User: What chemical problem does this site on a Bacillales DsrE family protein pose for a minibinder?

The target is: MVADKFLIVIQANQQDVGKAVHGLLYGQELYEAGCEVEIVFDGLGTQWPDEFGKPEHPFHALFKQVMKSGIIKGGCQACSGFFEVAEQIENAGIPLIGNEGSGGHIPFGQYVKDGFLPIVL

The starting binder is: VSPEERQYENAARSLRRNLRIMRATRPGEKRWKTARYWAEEFIEDLRGMPDNPRAARVVREAERALARI

In silico complex, binder last:
């Protein structure tokens, strides 16, 4: 069986820019290979849209490129509220997503039931 | 909803959100500058949709709004 649907969950904190950047790079590569891809920012990773959204950030251009592919599908609603980055995520055009039954967190189990292979960075 | 329609809806919604922030803040503030940057980025995304007449209308309205802010 060959997986063709991927959920990339970026949880890396701001001290590990390499993991966050590679979440974007892997997502884009899988998308260009013809896979269905959804990238979400979760946990401490919800801080990345604000950081990458700064025009002076070294990976700002990569962030915009991946956003234009349409594969960045959301940020965790509960986590973005807790870390006070909800406005910044939405400013970048990234929706806040949350499962009401799990207190506003990403619907991880539903993604798996829908056939997505999760990759957590 | 098609990928193209979803892309249009996201860009249009995000543009309106950022314009709203600009109107609720003052030029020179960090929130105003950030919102202006994203508004201009989403205008460019909408300009990249030449086959969507709604996108062209949204761009014209947004450009007029930006000229007054």
């Amino acid at each position: 069986m060959v997986a063709d649907k991927f959920l990339i969950v970026i949880q890396a904190n701001q001290q590990d820019v390499g993991k966050a950047v590679h979440g974007l790079l892997y997502g884009q590569e899988l998308y260009e290979a013809g896979c269905e891809v959804e990238i979400v920012f979760d946990g401490l990773g919800t801080q990345w849209p604000d950081e990458f959204g700064k025009p002076e950030h070294p990976f700002h251009a990569l962030f915009k490129q991946v956003m234009k592919s349409g594969i960045i599908k959301g940020g965790c609603q509960a986590c973005s509220g807790f870390f006070e980055v909800a406005e910044q995520i939405e400013n970048a055009g990234i929706p806040l997503i949350g499962n009401e039954g799990s207190g506003g967190h990403i619907p991880f189990g539903q993604y798996v039931k829908d056939g997505f292979l999760p990759i957590v960075l | 909803v098609s990928p193209e329609e979803r892309q249009y809806e996201n860009a249009a919604r995000s543009l309106r959100r950022n314009l709203r922030i600009m109107r609720a803040t003052r030029p020179g503030e960090k929130r105003w500058k950030t919102a202006r940057y994203w508004a201009e980025e989403f205008i460019e995304d909408l300009r990249g949709m030449p086959d969507n007449p709604r996108a062209a209308r949204v761009v014209r309205e947004a450009e007029r709004a930006l000229a007054r802010i």

Advisor: Its helices and loops mix acidic, basic and nonpolar side chains with exposed backbone. The binder's first two helices must cover the greasy parts while finding partners for any polar groups they bury. All structures and binding effects here are computed, not measured.

User: Does the binder's S14L/W38N variant weaken or strengthen association with the target?

Advisor: It is predicted to weaken it greatly, leaving no reliable pose. On helix 2, W38 lies against target G53, F63, M67, N91 and A92, while S14 on helix 1 only grazes target E90 and G93. Losing the large ring is a plausible cause, though the mutations come together.

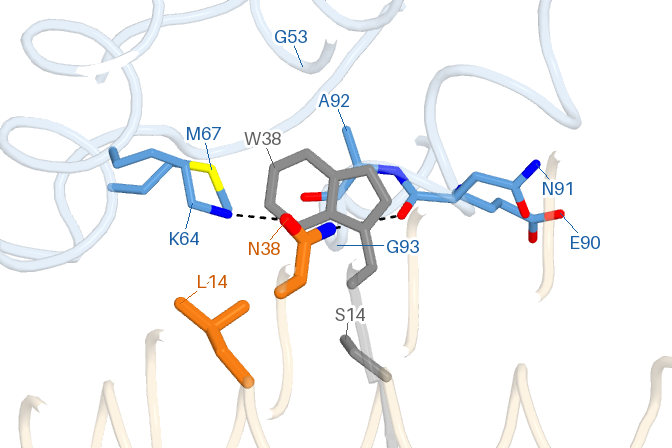
S14L/W38N near target G53, M67, A92 and G93, with old side chains gray, new ones orange and target residues blue. Dashes in these pictures mark polar contacts in a single prediction; some don't hold up in repeat predictions, and the text doesn't count them.

User: Would Y37W help or hurt?

Advisor: Hurt badly, by prediction. The helix 2 tyrosine rests on target P55 and H60 and hydrogen-bonds to H60 and K64. Tryptophan cannot be placed with confidence, perhaps because its double ring is too broad.

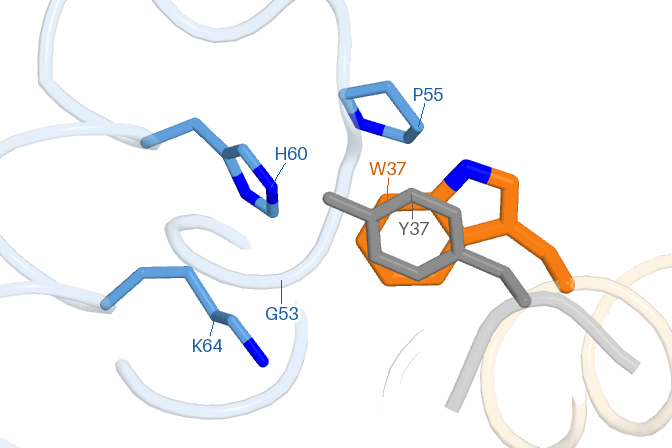
Y37W with target P55, H60 and K64.

User: How does E41K affect the bound state?

Advisor: The modelled complex is strongly destabilised, with no dependable pose. E41, on helix 2, forms a salt bridge with target K64, so lysine presumably turns attraction into repulsion.

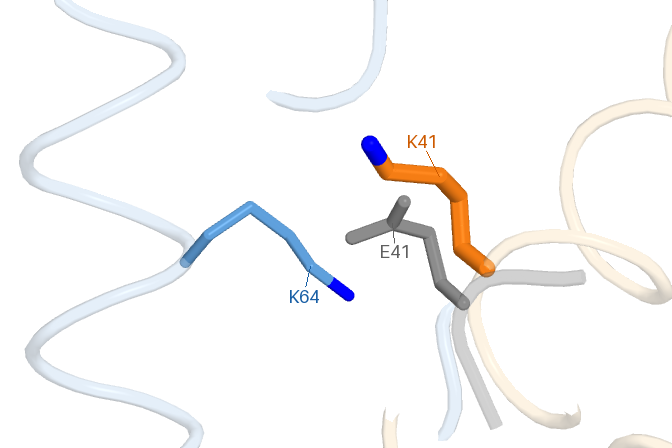
E41K with target K64.

User: Does W38F loosen or tighten the association?

Advisor: It is expected to loosen it sharply. Phenylalanine is aromatic too, but no convincing pose emerges. One ring probably cannot span the patch from target G53 to A92.

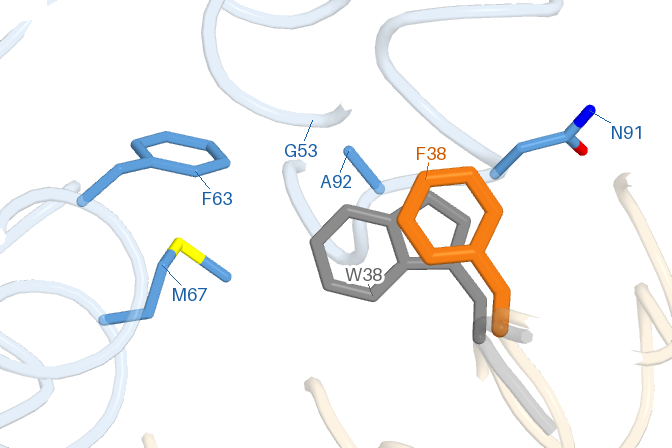
W38F with target G53, F63, M67 and A92.

User: Is S14E/R31T a help or a hindrance?

Advisor: A predicted hindrance, with the pose uncertain. R31, on helix 2, can no longer pair with target E87, and position 14 brings an acid near target E90. Either could be responsible.

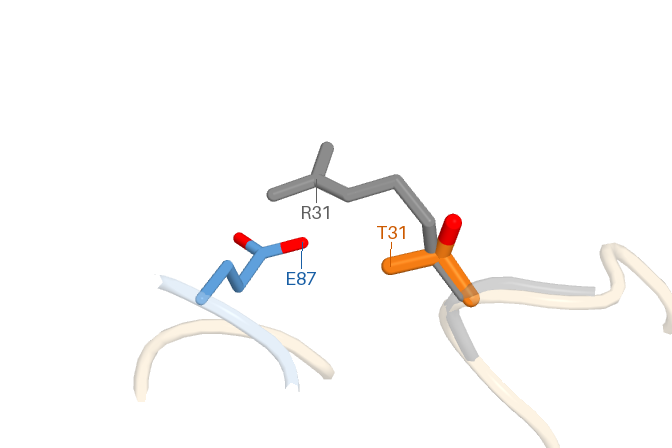
R31T with target E87, the variant overlaid on the earlier design's pose.

User: What does W38M do to the complex?

Advisor: It greatly destabilises the computed complex, which has no settled pose. Methionine is nonpolar but lacks the broad, flat face that seems to suit target F63 and M67.

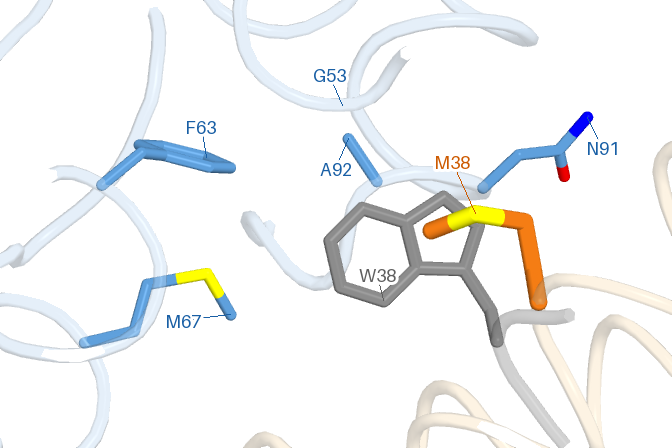
W38M with target F63, M67 and A92.

User: Is association weaker or stronger with R31V/Y37L?

Advisor: Far weaker in the prediction, without a trustworthy pose. These nonpolar side chains can supply neither the salt bridge to target E87 nor the hydrogen bonds to H60 and K64. Their separate costs are unknown.

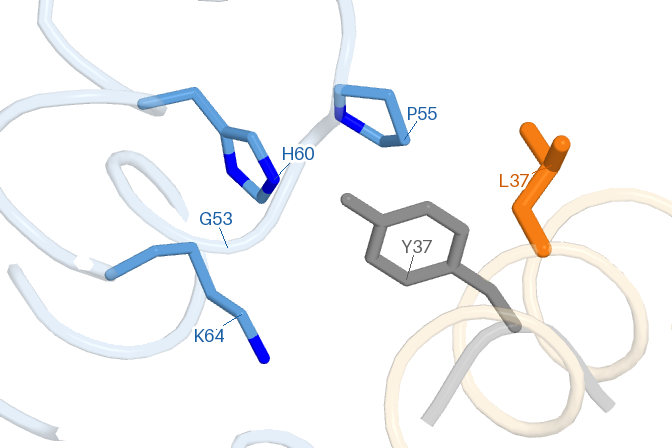
Y37L with target P55, H60 and K64.

User: Would N10Y aid or harm the interaction?

Advisor: It is predicted to harm it severely. N10, on helix 1, sits against target G93 and hydrogen-bonds to its backbone. Tyrosine gives no clear pose, possibly because it crowds that loop.

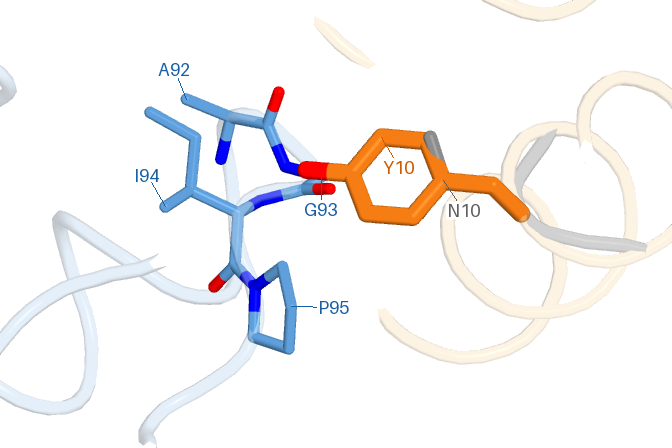
N10Y with target G93, I94 and P95, the variant overlaid on the earlier design's pose.

User: How would you characterise the impact of E41P?

Advisor: The bound state is heavily destabilised in the model, and its geometry is uncertain. Proline cannot form the salt bridge with target K64 and may also distort helix 2.

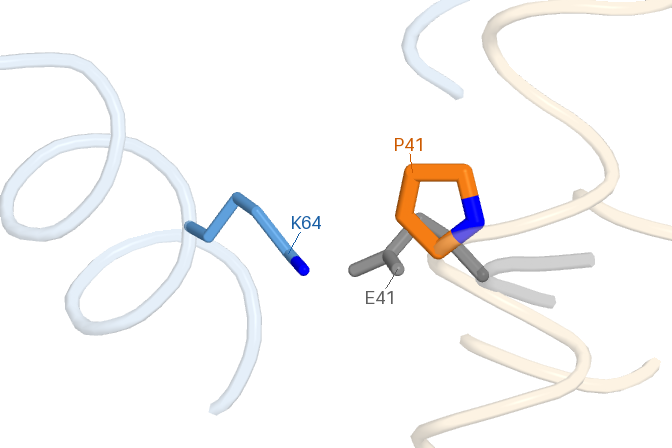
E41P with target K64.

User: Does W38I weaken or strengthen binding?

Advisor: Weakens it, by prediction, again without a reliable pose. Compact, branched isoleucine probably covers too little of the surface around target F63 and M67. The starting binder remains the best design so far.

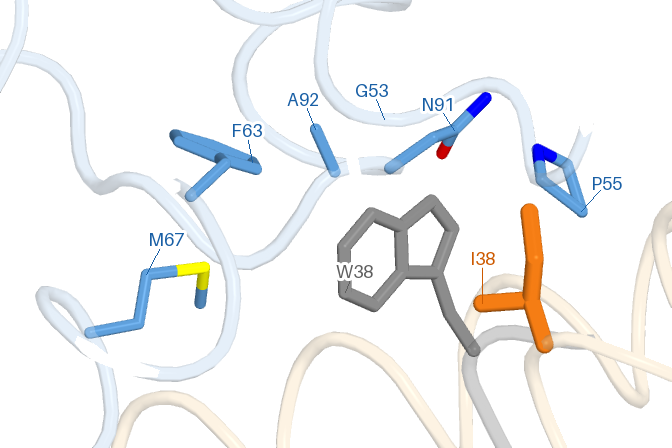
W38I with target G53, F63, M67 and A92.

User: Would N10S/Y37M help or hurt?

Advisor: Help, the prediction says, making this the best design so far. S10 has no lasting target contact, and M37 trades tyrosine's hydrogen bonds for packing on target G53 and P55. Binder E41 gains a hydrogen bond to target H60 and binder D45 a salt bridge to target K64, while binder F42 leaves target G93. Those new polar links may compensate, but neither mutation can be credited alone.

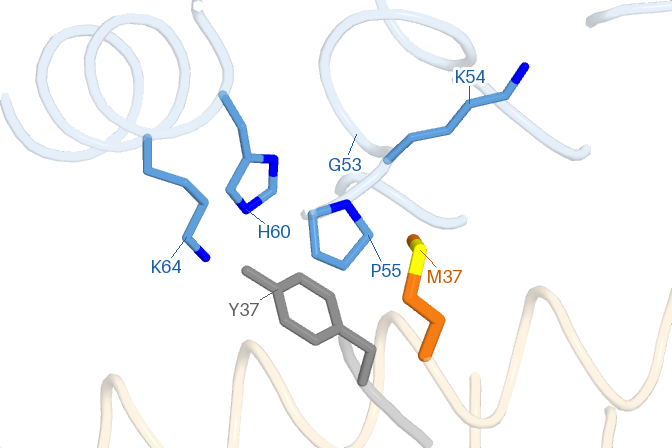
Y37M with target G53, P55 and H60.

User: On that design, what does I21V do to the bound state?

Advisor: It is predicted to destabilise it. I21, on helix 1, leans on target E87, whereas valine only brushes E87 and N91. Being one carbon smaller seems to cost useful packing.

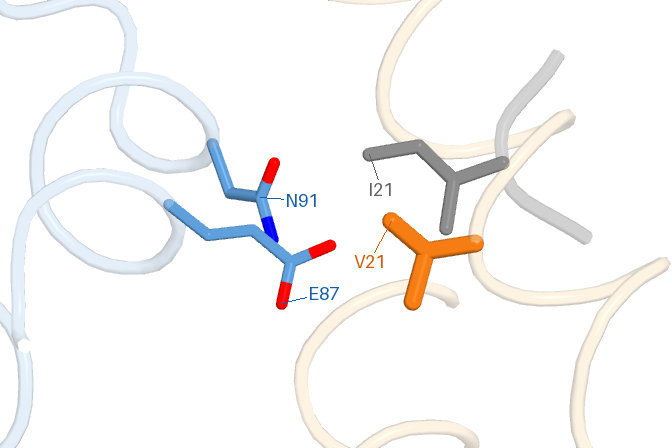
I21V with target E87 and N91.

User: Does R17I loosen or tighten the association?

Advisor: It tightens the computed association and is carried forward. This helix 1 arginine packs and forms a salt bridge with target E90, which isoleucine merely skims. Binder N18 gains a hydrogen bond to target N91, and binder M37 leaves target G53. These contacts do not clearly explain the gain.

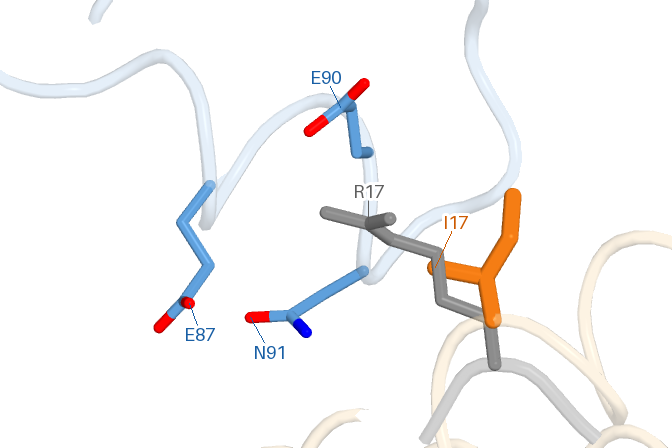
R17I with target E87, E90 and N91.

User: Is T34D a help or a hindrance?

Advisor: A major hindrance in the model, with no credible pose. T34, on helix 2, lightly touches target N91. Aspartate may be costly to bury so near an acidic stretch of the target.

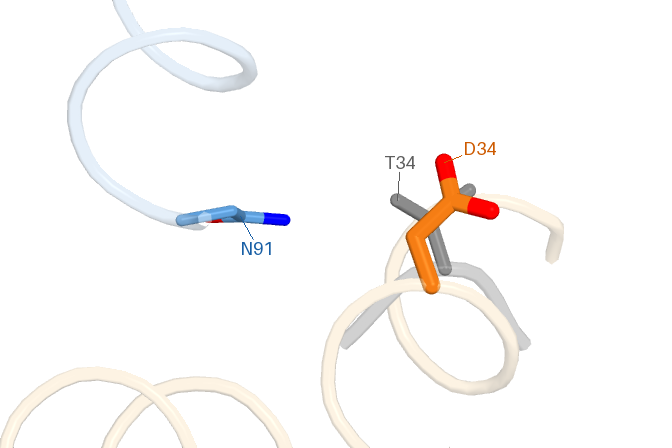
T34D with target N91.

User: How does S14A/T34Q affect the complex?

Advisor: The predicted complex is less stable. Q34 finds a hydrogen bond to target D50 and A14 grazes target N91 and G93, but binder N18 loses a hydrogen bond to N91. That may be a poor exchange, though the responsible mutation is unclear.

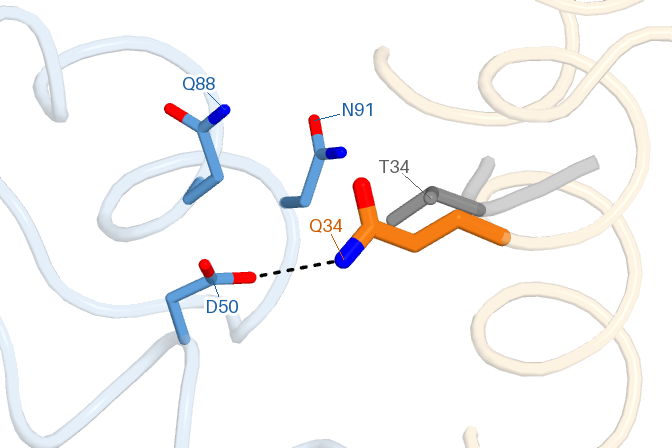
T34Q with target D50, Q88 and N91.

User: Is association weaker or stronger with N18L?

Advisor: Stronger, as modelled, giving the best design so far. On helix 1, asparagine's hydrogen bonds to target N91 give way to leucine packing on N91 and G93, and the pose shifts. Binder R6 now meets target Y31 and G70, and binder Q7 swaps a hydrogen bond to the target's K68 backbone for packing on S69. Binder I21 and M37 lose their packing on target E87 and P55, respectively. The benefit may lie in this reseating as much as in the leucine.

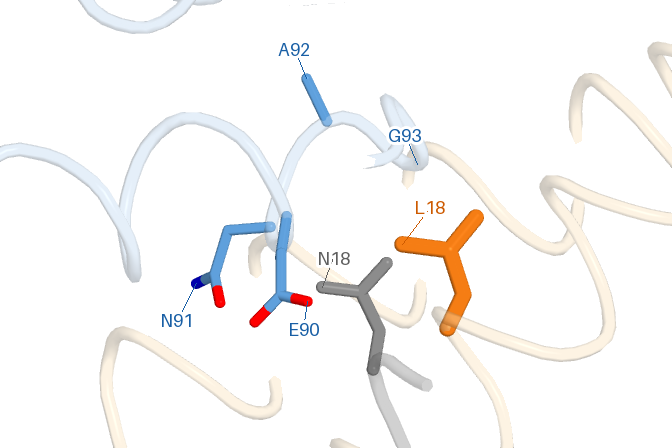
N18L with target N91, A92 and G93.

User: Would E40R help or hurt?

Advisor: Neither, really, in the prediction. Neither side chain at this helix 2 position keeps a target contact, which probably explains the indifference to charge. E40 stays.

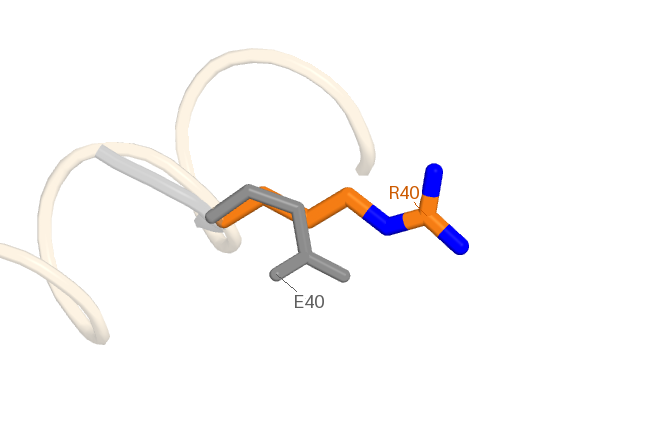
E40R, with no target residue near enough to draw.

User: What is the impact of M37Y/F42R on the bound state?

Advisor: It is predicted to be stabilised, and both mutations are kept. M37 by now only skims target G53 and P55, whereas tyrosine packs against target H60 and hydrogen-bonds to it. On the same helix, F42 grazes target M67 and A92, while arginine lies against M67, presumably using its carbon chain. Binder R6 exchanges packing on target Y31 for a salt bridge to target E36, binder Q7 hydrogen-bonds to that tyrosine, and binder L18 leaves target N91. The two mutations' shares cannot be separated.

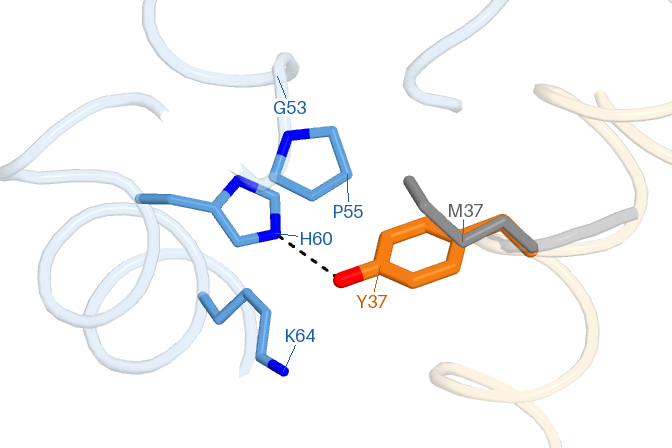
M37Y with target P55, H60 and K64.

User: In this new setting, does E40R weaken or strengthen association?

Advisor: It does neither, by prediction. Binder R6 adds packing on target E36, but position 40 has no stable contact before or after, so the mutation is not kept.

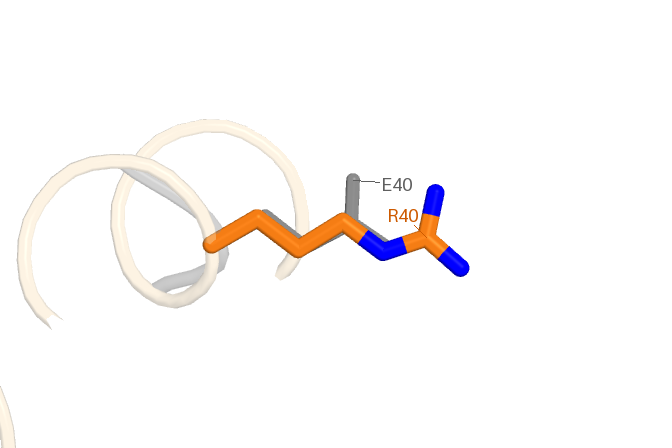
E40R, with no target residue within drawing range.

User: Which design is best overall?

Advisor: The one carrying N10S/R17I/N18L/F42R, with tyrosine restored at position 37. It is predicted to bind far better than the start, through a confidently modelled interface.

Its sequence is: VSPEERQYESAARSLRILLRIMRATRPGEKRWKTARYWAEERIEDLRGMPDNPRAARVVREAERALARI

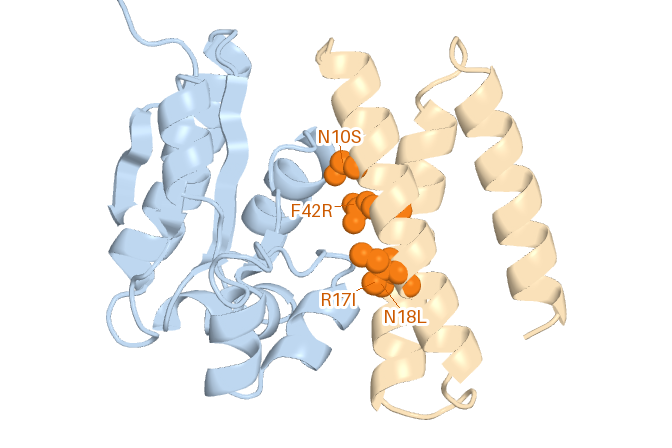
The final complex, with the target pale blue, the binder pale orange and side chains that differ from the start as orange spheres.

User: What does this target want from a binder?

Advisor: On helix 2, the predictions favor tryptophan at 38, covering target F63, M67 and A92, and an acid at 41 facing target K64. The best design also has binder R31 paired with target E87, Y37 hydrogen-bonded to target H60, and R42 against target M67, although mutations at 31 and 42 appear only in pairs. Methionine can serve at 37, and position 40 seems indifferent to charge reversal.

On helix 1, they favor aliphatic side chains at 17, 18 and 21 against target E90, N91 and G93. Small serines fit at 10 and 14, near the target's glycines. Polar links flank this packing, joining binder R6, Q7 and R20 to target E36, Y31 and E90, respectively.

The predictions disfavor smaller replacements for binder W38, tryptophan at 37, tyrosine at 10, lysine or proline at 41, aspartate at 34 and valine at 21.